# Designing a minibinder for YajD

The target is the putative HNH nuclease YajD from Bacillota.

Target sequence: MTTEEIRLLIANGRIDKFYNRGAWRRKSKQILKRDNNECQIHKRRGKYARARNVHHIKELKDFPEFAYDDENLEAVCIQCHNKLHPEKLERLMKKEKKFINEERW

Starting binder: SEKERILQLARILRDEARQKIRETGSEQDKAQYRQGILYLRILYSFVKHNDKESASEILTSIMEILQFFDDLFALAARIMEYLH

The predicted pose of the binder on its target:
Amino acid sequence: MTTEEIRLLIANGRIDKFYNRGAWRRKSKQILKRDNNECQIHKRRGKYARARNVHHIKELKDFPEFAYDDENLEAVCIQCHNKLHPEKLERLMKKEKKFINEERW
Amino acid sequence: SEKERILQLARILRDEARQKIRETGSEQDKAQYRQGILYLRILYSFVKHNDKESASEILTSIMEILQFFDDLFALAARIMEYLH
């Protein structure tokens, strides 16, 4: 998938199609093998955790040209990946709190 | 309707995540499942209340982390189709 195709997916709100591509799945397996199934964030801290997934070091939205760049990809565990940057999420969470749902969540 | 099926699936995934929390001994894994429930709640609320713009905005923001939750990712892709 080219950089411009990725930009179009982002502009159309369809980045899910990037993650569903065979090229991305093959690259993810490659990076997991390169990193020996070891979370690179834990490794930099002198610790061990098994990695199950790969993430973009520079975000795909801002750096689609690095989408398949090995140096922009690293294996991570779920716990380290769970540390998403929260600012956009905070605004949307505040907006969501104004709705009244009958169901307990 | 597709809206109703999406809302029903979101409730099913919430209940499954709650069960995972009860089964796991790891506080970090519990925190992960709780974050998934938070995403499910937000998506449910925006879809239920027809706020398609907010639903699209949050899906775009969190799609990368959702790739690690097979069923939640599938729901997210389904919501994206519904919004378009």

All structures and binding effects described here are computed, not measured.

## Q32D, Q35D and Q67M

What happens when three binder glutamines become two aspartates and a methionine? Predicted affinity rises, and this variant becomes the template.

In the binder's second helix, D32 keeps the glutamine's contact with target I78 and adds a salt bridge to R52 and a hydrogen bond to Q79. D35 hydrogen-bonds to target Q79 as well as N82. In a binder loop, M67 stays against target Y19 and trades a hydrogen bond to W24 for contact with R25. The new polar pairings plausibly help, though no change is tested alone.

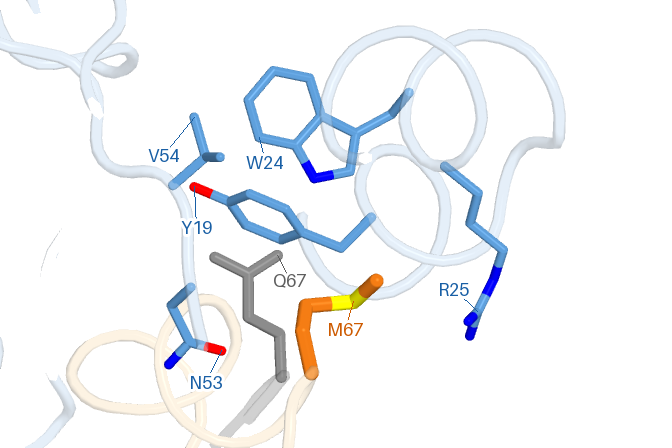
Q67M near target Y19, W24 and R25, with the old side chain gray, the new one orange and target residues blue. These views use one predicted model apiece and draw its polar contacts as dashes; some don't hold up in repeat predictions, and the text doesn't count them.

## D32E and F46W

How do a longer acid and a larger ring fare? The variant is a far poorer predicted binder, so the template stays.

Binder E32 still pairs with target R52 but loses the bond to Q79. Further along that helix, F46 lies against target L92, K95, E96 and F99, whereas W46 touches only L92. Tryptophan may be too bulky to settle there.

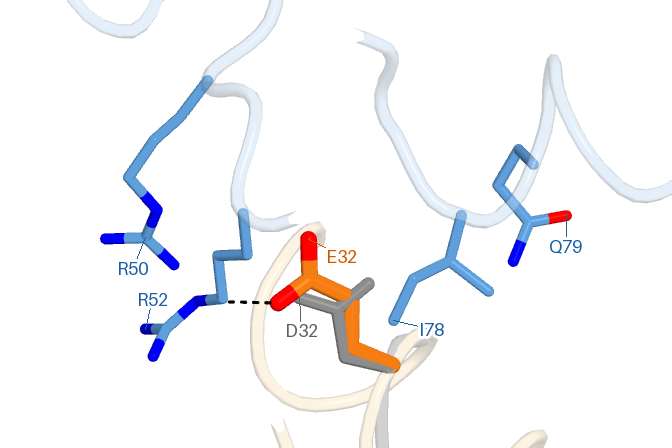
D32E beside target R52, I78 and Q79.

## D32Q and M80A

What if position 32 returns to glutamine and M80 shrinks to alanine? Predicted affinity falls, and neither change is kept.

Binder Q32 hydrogen-bonds to target R52, but the salt bridge and the bond to Q79 disappear. In the binder's fourth helix, alanine keeps methionine's contact with target D16 but no longer reaches R14. Either loss could matter.

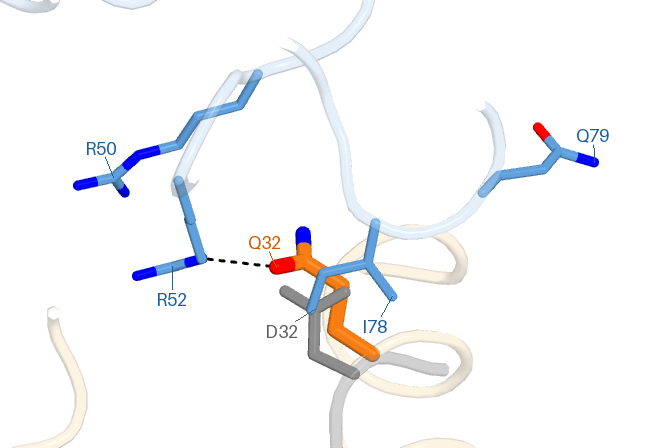
D32Q beside target R52, I78 and Q79.

## I58L and E81W

Do I58L and E81W make a difference? Together they are predicted to be harmless but no help, so the template stands.

Leucine in the binder's third helix rests on target L92, as isoleucine does. Binder W81 has no lasting target contact. It gives up glutamate's salt bridge to target R14 but also removes a negative charge near target D16, and these effects may cancel.

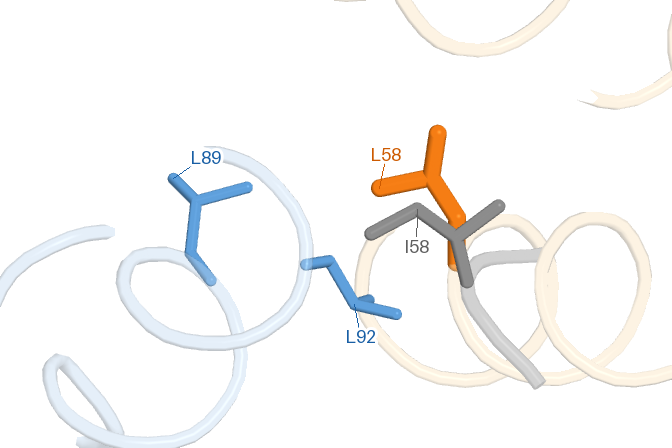
I58L near target L89 and L92.

## R18F and M80H

What do rings at binder positions 18 and 80 do? They are predicted to weaken binding and are dropped.

R18, in the first helix, only grazes target R104 and W105, and phenylalanine makes no lasting contact. H80 hydrogen-bonds to target N20, leaving methionine's partners R14 and D16. Elsewhere, binder D32 and D35 lose their hydrogen bonds to the target, which may contribute.

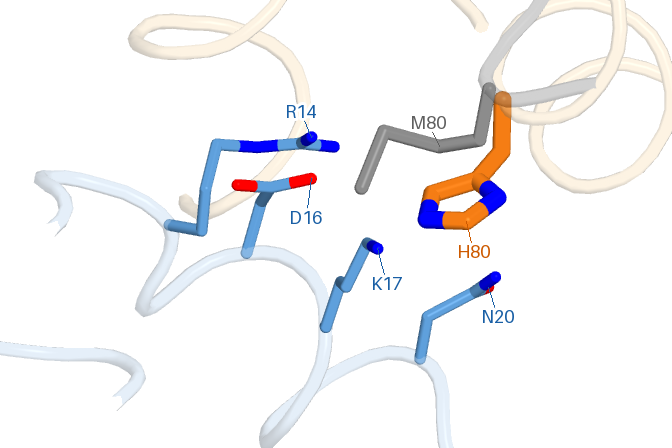
M80H near target R14, D16 and N20, with the old binder laid onto the new pose.

## Q8R and L40V

How does the binder respond to Q8R with L40V? This variant is superior by the score and becomes the template.

Neither residue at position 8, in the first helix, holds a target contact. Valine in the second helix meets target W105, just as leucine does. Binder Y39 gains packing against target N82 and L89, but other contacts vanish, so the cause is unclear.

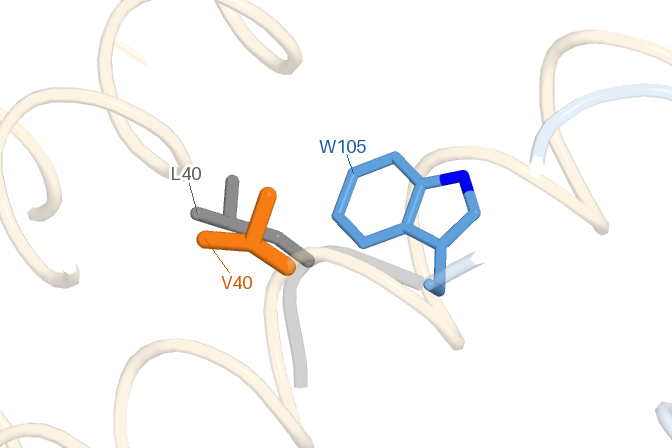
L40V beside target W105.

## E27D and N50D

What follows from aspartates at binder positions 27 and 50? Predicted affinity falls sharply, and the template is retained.

Neither site, one in the second helix and one in the following loop, steadily touches the target before or after. Binder E64 and I65 lose backbone hydrogen bonds to target N53. An indirect effect on the binder's shape is possible, but local contacts offer no explanation.

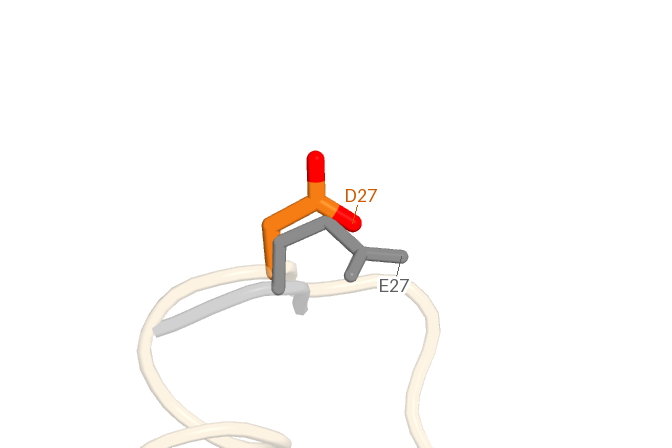
E27D, with no target residue close enough to draw.

## V40L and L59A

What about restoring L40 while trimming L59? The pair is predicted to be helpful and is carried forward.

Binder position 40 stays on target W105, and position 59, in the third helix, has no steady target contact with either side chain. Binder F68 now nestles against target S28, K29 and L32, perhaps because the smaller alanine lets the binder adjust. Since both directions of the swap at 40 accompany predicted gains, neither residue is clearly preferred.

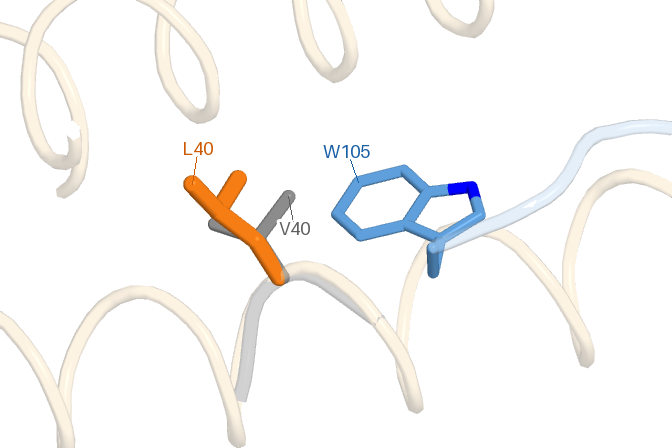
V40L beside target W105.

## Q28W, S45L and M67Y

Is there room for three larger binder side chains? The result is far inferior by the score and is set aside.

In the second helix, W28 adds contact with target Y48 but loses glutamine's hydrogen bond to the R50 backbone. L45 reaches target F99 but cannot make serine's bond to N101. Y67 leaves target R25 for S28 and the backbone of R52 and V54. The new contacts apparently fail to compensate, though the blame cannot be divided.

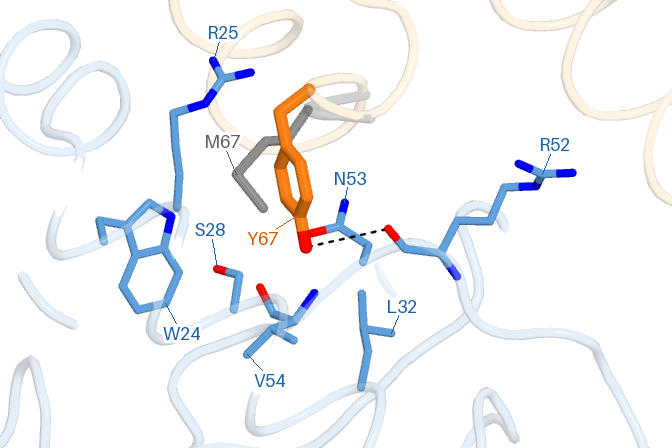
M67Y among target R25, S28, R52, N53 and V54.

## D29G and E57D

Does removing one binder acid and shortening another matter? Predicted affinity is about level, and the template is unchanged.

G29, in the second helix, forfeits salt bridges to target R50 and R52, suggesting that they are dispensable here. D57, in the third, preserves glutamate's contacts with target K88 and L92 and its salt bridge to R91.

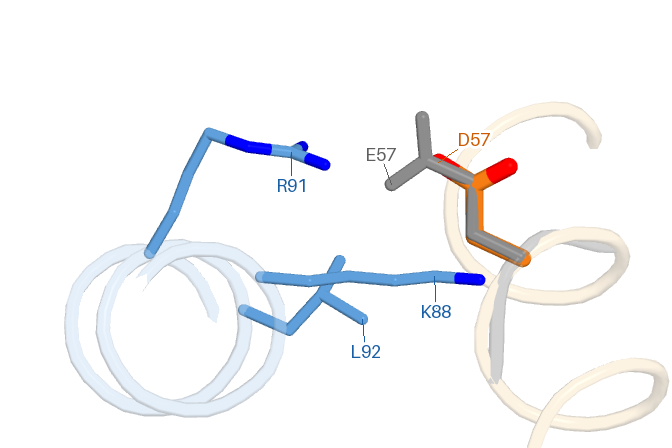
E57D near target K88, R91 and L92.

## A31M, F46L and E64Q

How do A31M, F46L and E64Q perform together? They give a poorer predicted binder and are not adopted.

Binder position 31 only brushes target Q79 either way. Q64 stays on target Y19 and gains H81, but loses a backbone bond to N53. L46 barely reaches the target patch that phenylalanine covers. Alongside the tryptophan variant, this suggests that phenylalanine fits best, although neither replacement is isolated.

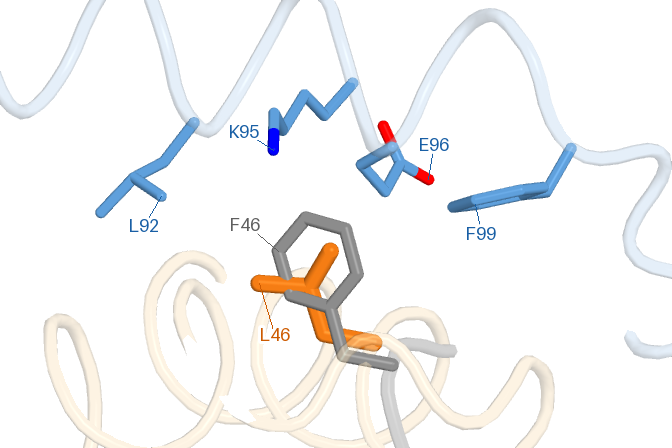
F46L facing target L92, K95, E96 and F99.

## M67L and A77Q

What comes of M67L combined with A77Q? These changes are predicted to weaken binding greatly, so the template stays.

Binder M67 lies against target R25 and N53, with a backbone bond to R25. Branched leucine makes only glancing contacts, and neighboring F68 loses its hold on target S28, K29 and L32. Position 77, in the fourth helix, skims target N20 in both forms, making the disturbed loop the likelier cause.

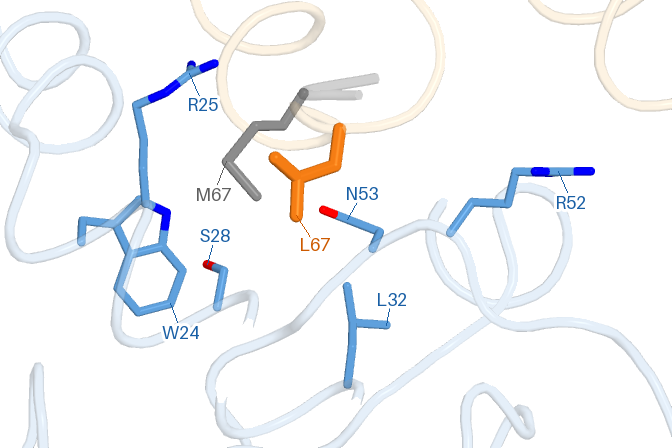
M67L near target R25, S28, L32, R52 and N53.

## D32F and K48R

What if binder D32 turns aromatic and K48 becomes arginine? Predicted affinity falls steeply, and both changes are discarded.

F32 touches target R52 and I78 but can form neither the salt bridge nor the hydrogen bond to Q79. Position 48, in the same helix, hardly meets the target with either residue. Losing the acid is the more plausible explanation.

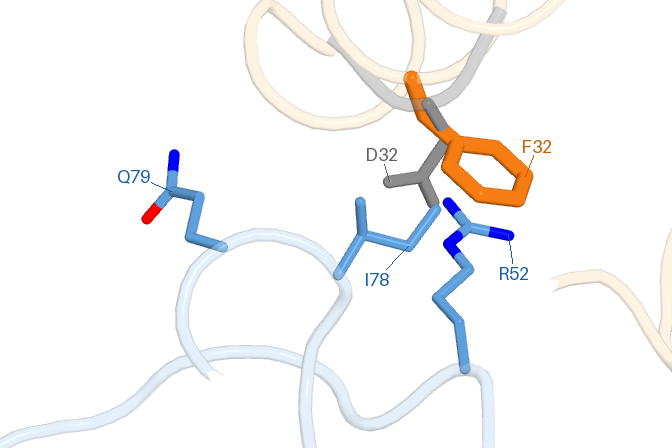
D32F beside target R52, I78 and Q79.

## S45N and S61E

How do replacements for two binder serines fare? The variant is roughly equal by the score, and the template stands.

N45 hydrogen-bonds to target E96 instead of N101 and adds contact with F99. In the third helix, E61 turns a hydrogen bond with target K88 into a salt bridge, while binder E57 loses its contacts with that lysine. These exchanges may balance.

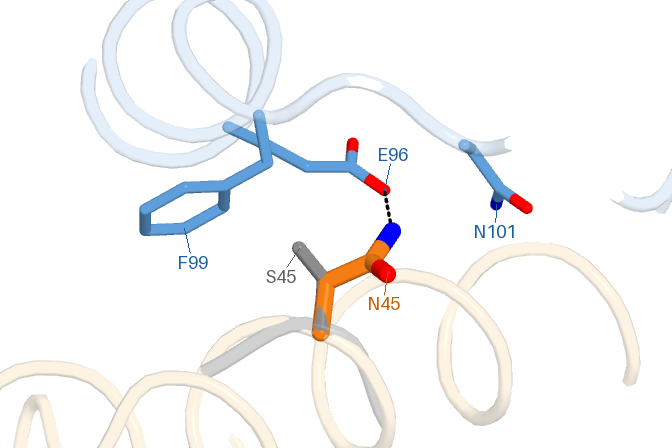
S45N near target E96, F99 and N101.

## D32E and H84N

What does D32E do when paired with H84N? Predicted binding barely moves, and neither change is taken up.

Binder E32 keeps the salt bridge to target R52 without the bond to Q79. At the binder's end, N84 touches target R14 as histidine does. Glutamate thus seems tolerable, which points to F46W as the main problem in the earlier pairing.

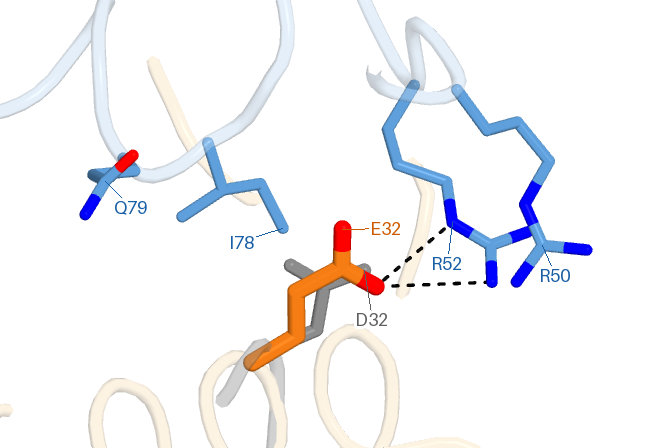
D32E beside target R52, I78 and Q79.

## L66F and I79T

What is the effect of L66F with I79T? The variant is a better predicted binder and becomes the template.

In the binder loop, phenylalanine takes over leucine's contact with target I78. Nearby, binder I65 also gains I78, and E64 trades its backbone bond to target N53 for packing and a hydrogen bond with H81. Position 79, in the fourth helix, has no steady target contact either way. The ring may seat the loop better, but it is not tested alone.

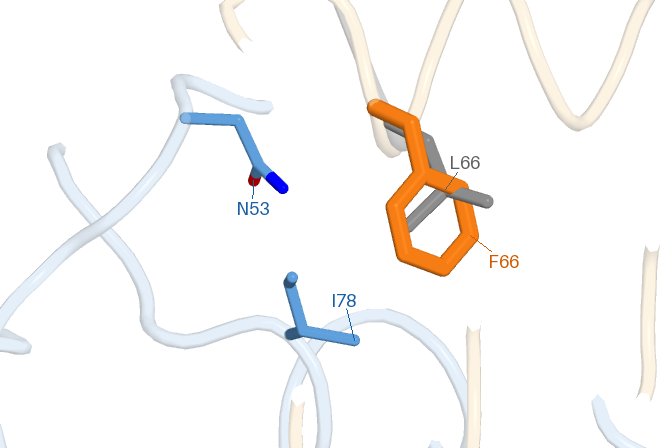
L66F near target N53 and I78.

## What the predictions favor

That last variant is the best overall, a far better predicted binder than the start, with a confidently modelled interface. It carries Q8R, Q32D, Q35D, L59A, L66F, Q67M and I79T.

Final binder: SEKERILRLARILRDEARQKIRETGSEQDKADYRDGILYLRILYSFVKHNDKESASEIATSIMEIFMFFDDLFALAARTMEYLH

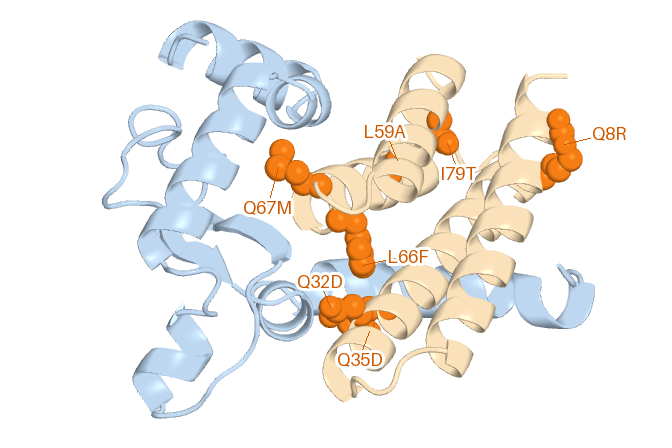
The final complex, with the target pale blue, the binder pale orange and side chains that differ from the start as orange spheres.

The predictions favor an acid at binder position 32 facing target R52, with D35 bonding to target Q79 and N82. They favor phenylalanine at 46 against target L92, K95, E96 and F99, and leucine or valine at 40 on target W105. In the binder loop, they favor F66 on target I78, flexible M67 on W24 and R25, and F68 on S28, K29 and L32. Binder positions 45 and 57 appear to accept, respectively, a small polar residue and either acid.

Judging from these combined changes, avoid removing the charge at 32, resizing F46, replacing M67 with leucine or tyrosine, or putting alanine or histidine at 80. Treat positions away from the target with care too, since predicted affinity can fall sharply when only they are changed.